# Fitting an antibody to an acidic, helical surface

How do you grip a surface where charged and oily groups sit side by side? Carboxylates need polar partners to compensate for displaced water, while neighbouring hydrocarbon favors close nonpolar packing. Our target, a MafI family immunity protein from Gottfriedia, poses this problem along its glutamate-rich helices.

Target sequence: MNLNSQIKNIVEGMSELSKNDIQAINELLVHDEWGVALEHLCASLIEDNINISNEQFIEIRNIGEKMKMESSLWEELNYFIR

Starting antibody Fv: VH: EVQLVESGGGLVQPKGSLKLSCAASGFTLRYAFMNWVRQAPGKGLEWVARISISIFNYVTYYADSVKDRFTISRDDSQSMLYLQMNNLKTEDTAMYYCVRGFLQYWGQGTSVTVSS VL: DIQMTQSPASLSASVGETVTITCRASGNIKNYLAWFQQKQGKSPQLLVYNAAFLADGVPSRFSGSGSGTQYSLKINSLQPEDFGSYYCQHYYDNPWTFGGGTKLEIK

Computed backbone of the complex, before any changes:
Amino acid sequence: MNLNSQIKNIVEGMSELSKNDIQAINELLVHDEWGVALEHLCASLIEDNINISNEQFIEIRNIGEKMKMESSLWEELNYFIR
Amino acid sequence: EVQLVESGGGLVQPKGSLKLSCAASGFTLRYAFMNWVRQAPGKGLEWVARISISIFNYVTYYADSVKDRFTISRDDSQSMLYLQMNNLKTEDTAMYYCVRGFLQYWGQGTSVTVSS
Amino acid sequence: DIQMTQSPASLSASVGETVTITCRASGNIKNYLAWFQQKQGKSPQLLVYNAAFLADGVPSRFSGSGSGTQYSLKINSLQPEDFGSYYCQHYYDNPWTFGGGTKLEIK
């Protein structure tokens, strides 16, 4: 599964994300802006206090590591694992 | 290694102004929301302000005690966080800490004394 | 605004004792609660987040518990390095607020 599809699947599994955030992330994915899409996802989860599962955290971390992004992007999501 | 180094504290008279700075290193500042927390001498901790990231237009939040007098801001390209403090009062006397995220990384603080 | 009421304000204990510090929120904070330790002259350090999760490097003699509006920090078998001040803090809603603190002193 490519990174585009992986990010899309994670977003689809998060019913608490706002319509505006989902739309913004999907627009970024359509234009192959995968890094910015992941950044928007992480930021939205933190800003809106959206709980995630440990499995969702691991998926986000794995995608970020594949793209060689700085770990500070997802580190604070630990405070939302339920 | 995450480091947060505050500067710009000092002695200032009531109704004066002061701008605090925080140099961030060891992490990507643009990914993190940032805070200021203060502690008056011999007293407890008080959260002062938080600033979000560019995706959310750097939206800011303030404690009621500082609202409309203090302005939190950031410069992600320089890895800097700021606190502009206006109309200072003696009760603003405190150690001011730059703090990342959910308060897991703290600077060493910069001291502000508001006294006539 | 959610207020945090922390008790006791001060506490004397001997090395090896077990102590419990409590924190009450004025509204349900859904386990968005942290505990901090501050030693004299130092910056605070995170001990516990999400009410019960230990921060990295924190000894297992520390434990957090609670839910809703009632939360506790327990320190088993006190060590000399545990003396200092402790603060609870919620991050559920704006503004974020701290409890008033507990000063833990050696008896």

Every structure and binding effect here is inferred by computation, not observed in experiments.

Antibody residues carry HC or LC, for heavy or light chain, and are numbered sequentially along each chain. Unprefixed residues belong to the target. We compare each design with the incumbent, the best so far.

## 1. HC Val59 to Gln, LC Tyr91 to Glu

This design scores far below the starting antibody. Originally, HC Val59 grazes Glu47, and LC Tyr91 grazes Asn49 and Tyr79. The variant cannot be placed reliably, so its contacts are unknown. Adding a carboxylate near an acidic target may be costly.

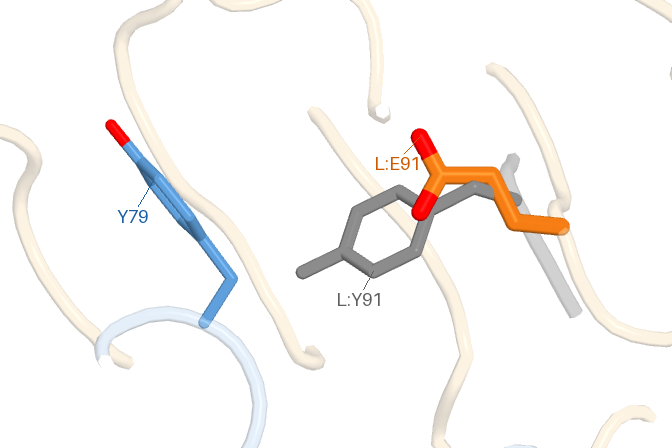
LC Tyr91 to Glu near Tyr79, with the old side chain gray, the new one orange and the target blue. Only one of the repeated predictions is pictured each time, with dashes for its possible hydrogen bonds; the discussion ignores those that don't recur across predictions.

## 2. HC Phe56 to Leu, LC Tyr91 to Leu

Predicted binding is essentially unchanged. In CDR-H2, HC Leu56 keeps the ring's packing against Ala43 and Glu47 but loses Ser44. LC Leu91 gains a backbone hydrogen bond to Asn49, while LC Asn50 loses its bond to Arg82. These shifts may cancel, and the incumbent stays.

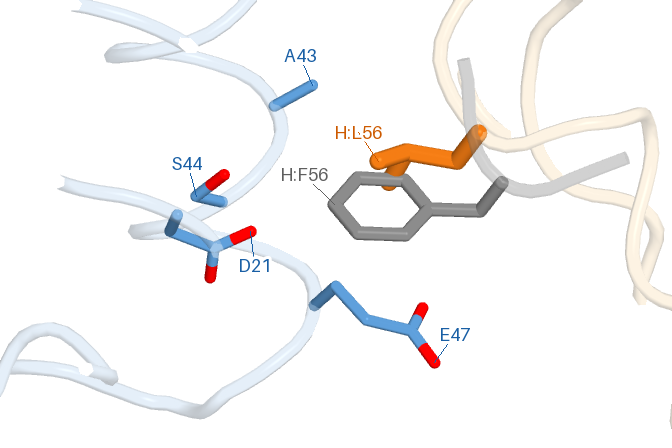
HC Phe56 to Leu, with Ala43, Ser44 and Glu47.

## 3. HC Arg100 to Tyr, LC Asn50 to Tyr

Predicted binding is sharply reduced. In the incumbent, HC Arg100 of CDR-H3 forms salt bridges with Glu75 and Glu76. LC Asn50 rests against Tyr79 and hydrogen-bonds to Arg82 and the Asn78 backbone. No dependable pose emerges, perhaps because bulky, neutral rings cannot reproduce those polar interactions.

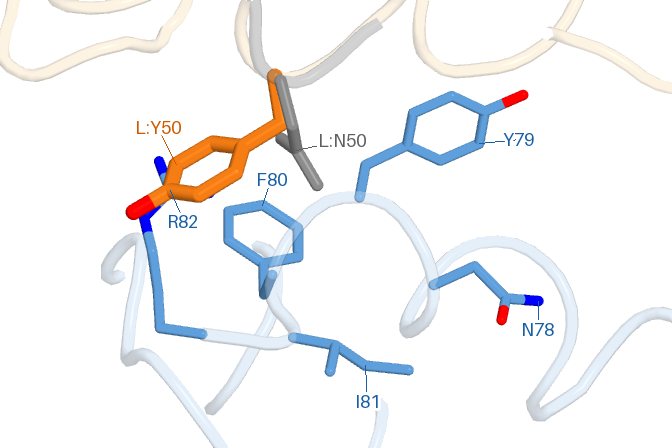
LC Asn50 to Tyr, overlaid on the earlier pose near Asn78, Tyr79 and Arg82.

## 4. HC Arg100 to Tyr, LC Tyr49 to Gly

The pair scores far below the incumbent, again with an uncertain pose. Glycine removes the framework ring that lies against Tyr79. Losing the arginine's charge is a suspect shared with design 3, although neither design tests it alone.

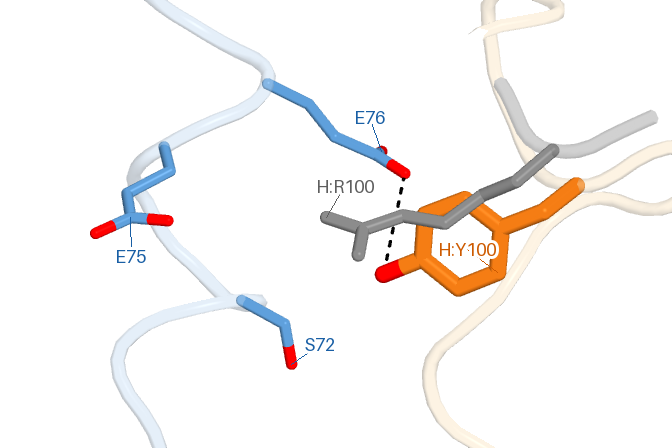
HC Arg100 to Tyr, with Ser72, Glu75 and Glu76.

## 5. HC Ala32 to Tyr, LC Tyr92 to Trp

Here predicted binding is greatly reduced. HC Ala32 has no persistent target contact, and LC Tyr92 bonds to Asn49 through its backbone. Both mutations add bulk, so crowding is plausible, but we have no trustworthy pose to check.

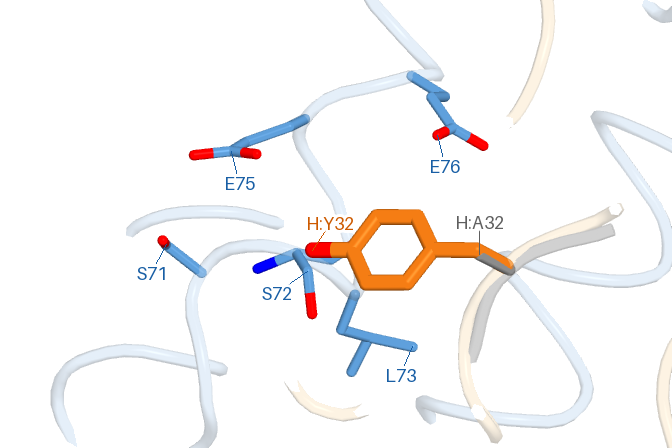
HC Ala32 to Tyr, overlaid on the earlier pose near Ser72, Leu73 and Glu76.

## 6. HC Phe56 to Leu, LC Tyr92 to Gly

Predicted binding is improved, and both mutations carry forward. HC Leu56 again covers Ala43 and Glu47, while LC Gly92 gives up the bond to Asn49. Glu47 gains a salt bridge from HC Arg50 and packing from HC Tyr61, and HC Phe33 reaches Ala43. Meanwhile, Glu39 loses its hydrogen bond with HC Tyr31 and packing with HC Ile55. Smaller side chains may let the antibody settle differently around Glu47.

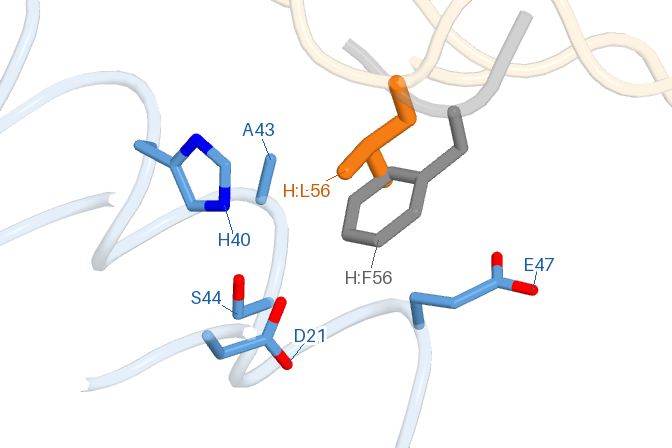
HC Phe56 to Leu, with His40, Ala43, Ser44 and Glu47.

## 7. LC Asn50 to His, LC Phe53 to Trp

These CDR-L2 mutations score about level with the incumbent, which stays. LC His50, like the asparagine at this stage, only brushes Tyr79, Ile81 and Arg82. LC Trp53 loses a faint contact with Ile81. LC Gly92 recovers the Asn49 bond, but the HC Arg50 salt bridge and HC Phe33's contact with Ala43 disappear. Larger rings find no new grip here.

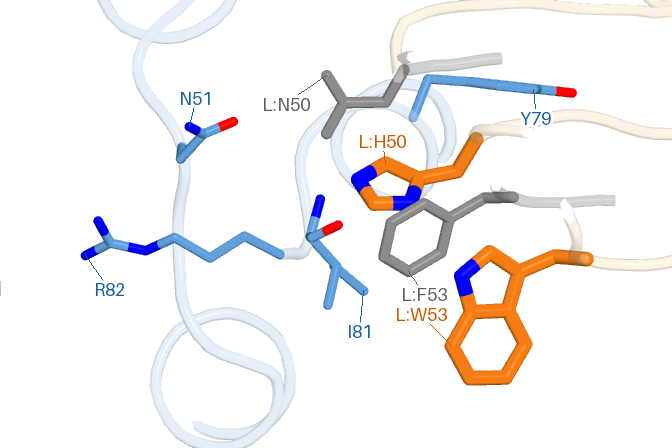
LC Asn50 to His and LC Phe53 to Trp, near Tyr79, Ile81 and Arg82.

## 8. HC Arg50 to Val, LC Asn31 to Ser

We get a large reduction in predicted binding. Valine cannot pair with Glu47, and packing is also lost between HC Tyr61 and Glu47 and between HC Phe33 and Ala43. LC Ser31 skims Arg82 as before. Design 7 tolerated losing this salt bridge, so the arginine may also support its neighbours.

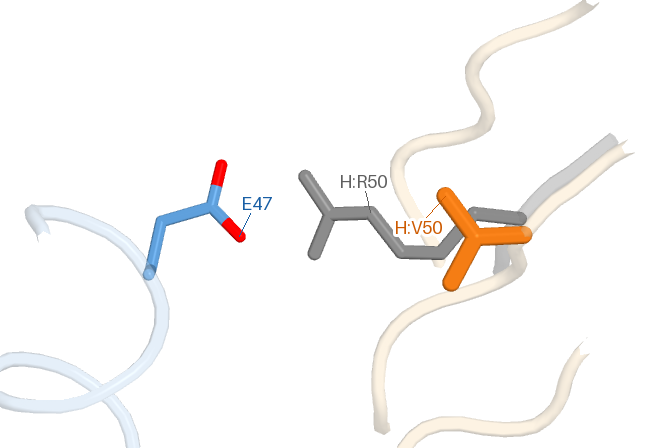
HC Arg50 to Val, with Glu47.

## 9. LC Tyr49 to Val, LC Asn50 to Thr

This one scores below the incumbent. LC Val49 still meets Tyr79, LC Thr50 now packs against Arg82, and HC Arg50 lets go of Glu47. Valine probably covers Tyr79 less fully than a ring does, though the contacts leave the cause open.

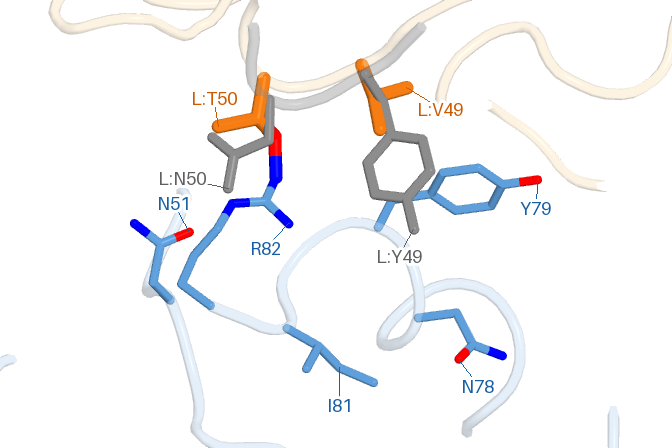
LC Tyr49 to Val and LC Asn50 to Thr, near Tyr79 and Arg82.

## 10. HC Ile55 to Val, LC Asp93 to Asn

Predicted binding is greatly improved, giving a new incumbent. The shorter HC Val55 nestles against both Glu39 and His40, where isoleucine meets only His40. Neither residue at LC position 93 makes steady contact, but removing a negative charge could ease repulsion from the acidic target. Either mutation, or both, may be responsible.

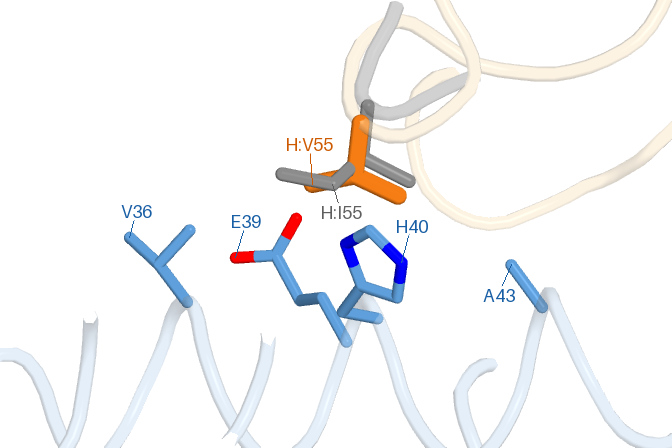
HC Ile55 to Val, with Val36, Glu39, His40 and Ala43.

## 11. HC Tyr31 to Leu, HC Gly101 to Pro

The design scores well below the incumbent. In CDR-H1, HC Leu31 keeps Glu39, Glu70 and Leu73 but loses Ser72, and HC Thr28 loses its backbone bonds to Glu70 and Ser72. HC Pro101 remains at the fringe of Glu76, while HC Gln104 switches its hydrogen bond from Glu76 to Tyr79. The missing ring and the stiffer backbone could each disturb their loops.

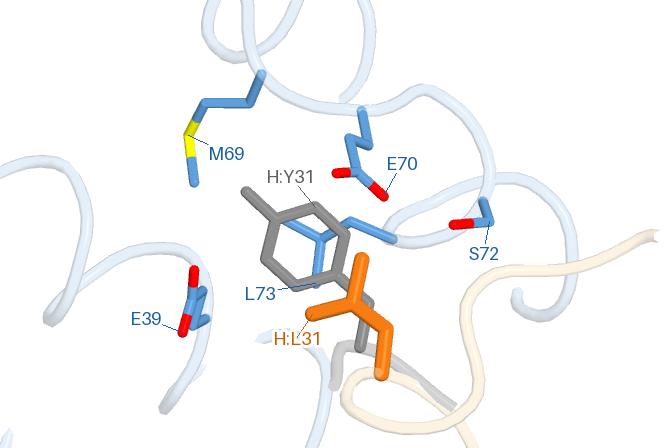
HC Tyr31 to Leu, with Glu39, Glu70, Ser72 and Leu73.

## 12. HC Phe33 to Met, LC Tyr91 to Phe

Predicted binding is much reduced. HC Phe33 spans Ala43, Ile46 and Glu47, whereas methionine retains only Ile46. LC Phe91 preserves the backbone bond to Asn49 that the incumbent now has. A broad ring seems better suited to this helix face, although the lost light-chain hydroxyl could also matter.

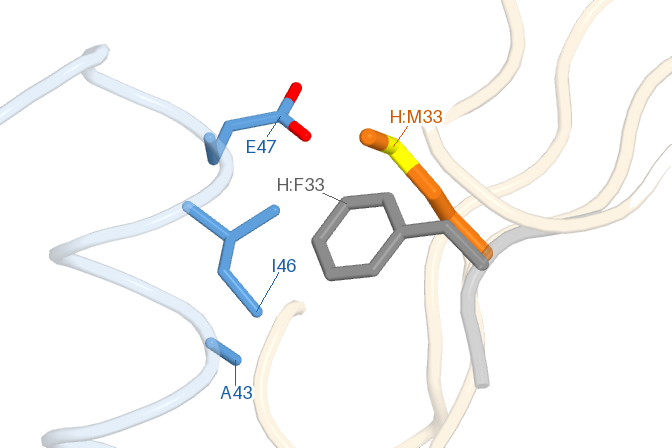
HC Phe33 to Met, with Ala43, Ile46 and Glu47.

## 13. HC Ile53 to Trp, HC Val59 to Arg

This combination scores far below the incumbent. HC Trp53 extends beyond Ala43 to Glu39, Cys42 and Leu73. HC Arg59 turns a glancing contact with Glu47 into a salt bridge, and HC Tyr31 regains its Glu39 bond. Yet HC Thr28 loses its backbone bonds, as in design 11. The extra bulk may buy contacts by displacing CDR-H1.

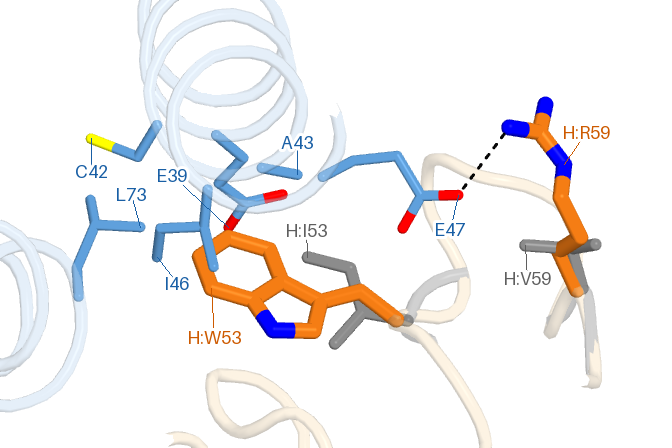
HC Ile53 to Trp and HC Val59 to Arg, with Glu39, Cys42, Ala43, Glu47 and Leu73.

## 14. HC Ile53 to Thr, LC Tyr91 to Ser

Predicted binding is improved, and we keep both mutations. HC Thr53 loosens the packing on Ala43, and LC Ser91 retains the backbone bond to Asn49. HC Leu56 now reaches His40. HC Phe102 gains a backbone bond to Glu76, while HC Arg100 releases that glutamate. Small polar residues may give neighbouring loops room to settle.

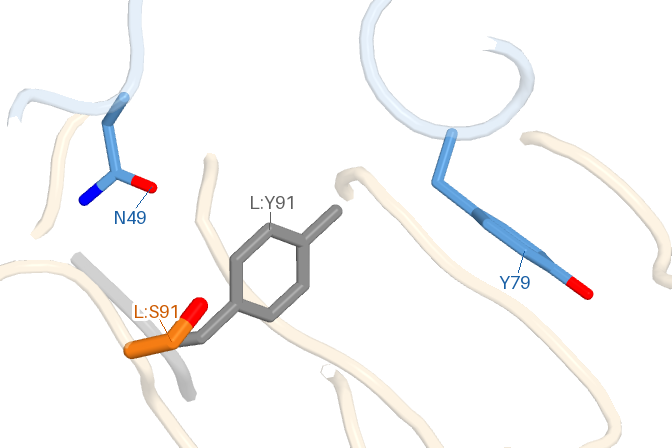
LC Tyr91 to Ser, with Asn49 and Tyr79.

## 15. HC Val55 to Phe, HC Arg100 to Lys

The variant scores far below the incumbent and has no reliable pose. Phenylalanine may crowd Glu39 and His40, where valine fits. Lysine keeps the charge facing Glu75 but lacks arginine's reach and flat hydrogen-bonding group. We cannot separate these effects.

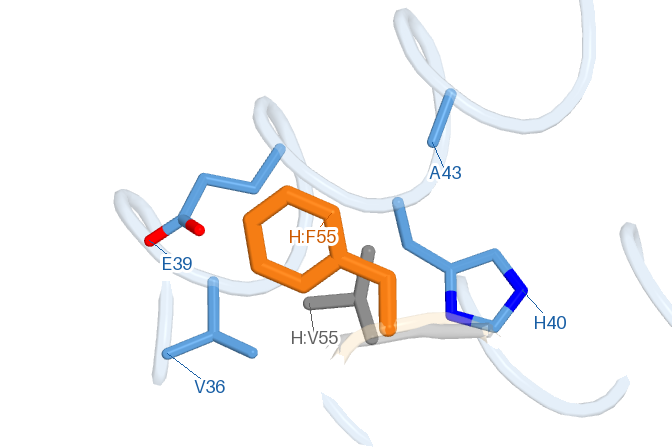
HC Val55 to Phe, overlaid on the earlier pose near Glu39 and His40.

## What this target wants

Design 14 is the overall best, with a confidently modelled interface and predicted binding far above the start. It carries HC Thr53, HC Val55, HC Leu56, LC Ser91, LC Gly92 and LC Asn93.

Final sequence: VH: EVQLVESGGGLVQPKGSLKLSCAASGFTLRYAFMNWVRQAPGKGLEWVARISTSVLNYVTYYADSVKDRFTISRDDSQSMLYLQMNNLKTEDTAMYYCVRGFLQYWGQGTSVTVSS VL: DIQMTQSPASLSASVGETVTITCRASGNIKNYLAWFQQKQGKSPQLLVYNAAFLADGVPSRFSGSGSGTQYSLKINSLQPEDFGSYYCQHSGNNPWTFGGGTKLEIK

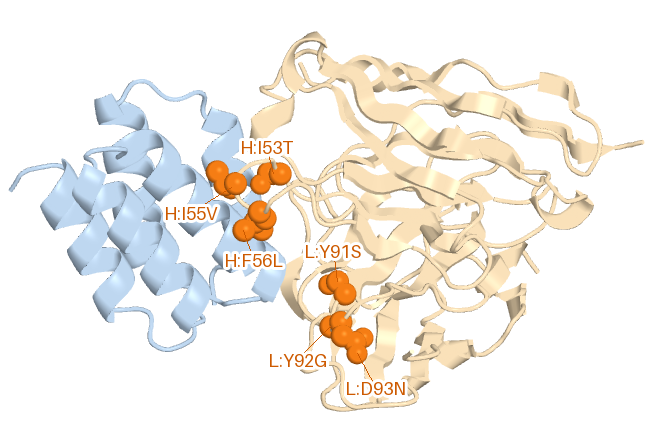
The final complex, with the target pale blue, the antibody pale orange and mutated side chains as orange spheres.

The predictions favor arginines facing glutamates: HC Arg30 at Glu39 and HC Arg100 at Glu75. HC Arg50 also appears worth keeping, even without a final salt bridge.

They favor aromatic cover from HC Tyr31 around Glu70 to Leu73, HC Phe33 across Ala43 to Glu47, HC Phe102 on Phe80 and LC Tyr49 on Tyr79. Hydrogen bonds complete the interface, notably from HC Tyr61 to Glu47, the HC Thr28 backbone to Glu70 and Ser72, and the LC Ser91 backbone to Asn49.

Since the mutations come in pairs, individual preferences remain inferences. Still, the predictions favor compact side chains at HC positions 53, 55 and 56 and small or neutral ones at LC positions 91 to 93. They argue against acids in that light-chain loop, proline at HC position 101, and added bulk that gains contacts at the expense of existing backbone bonds.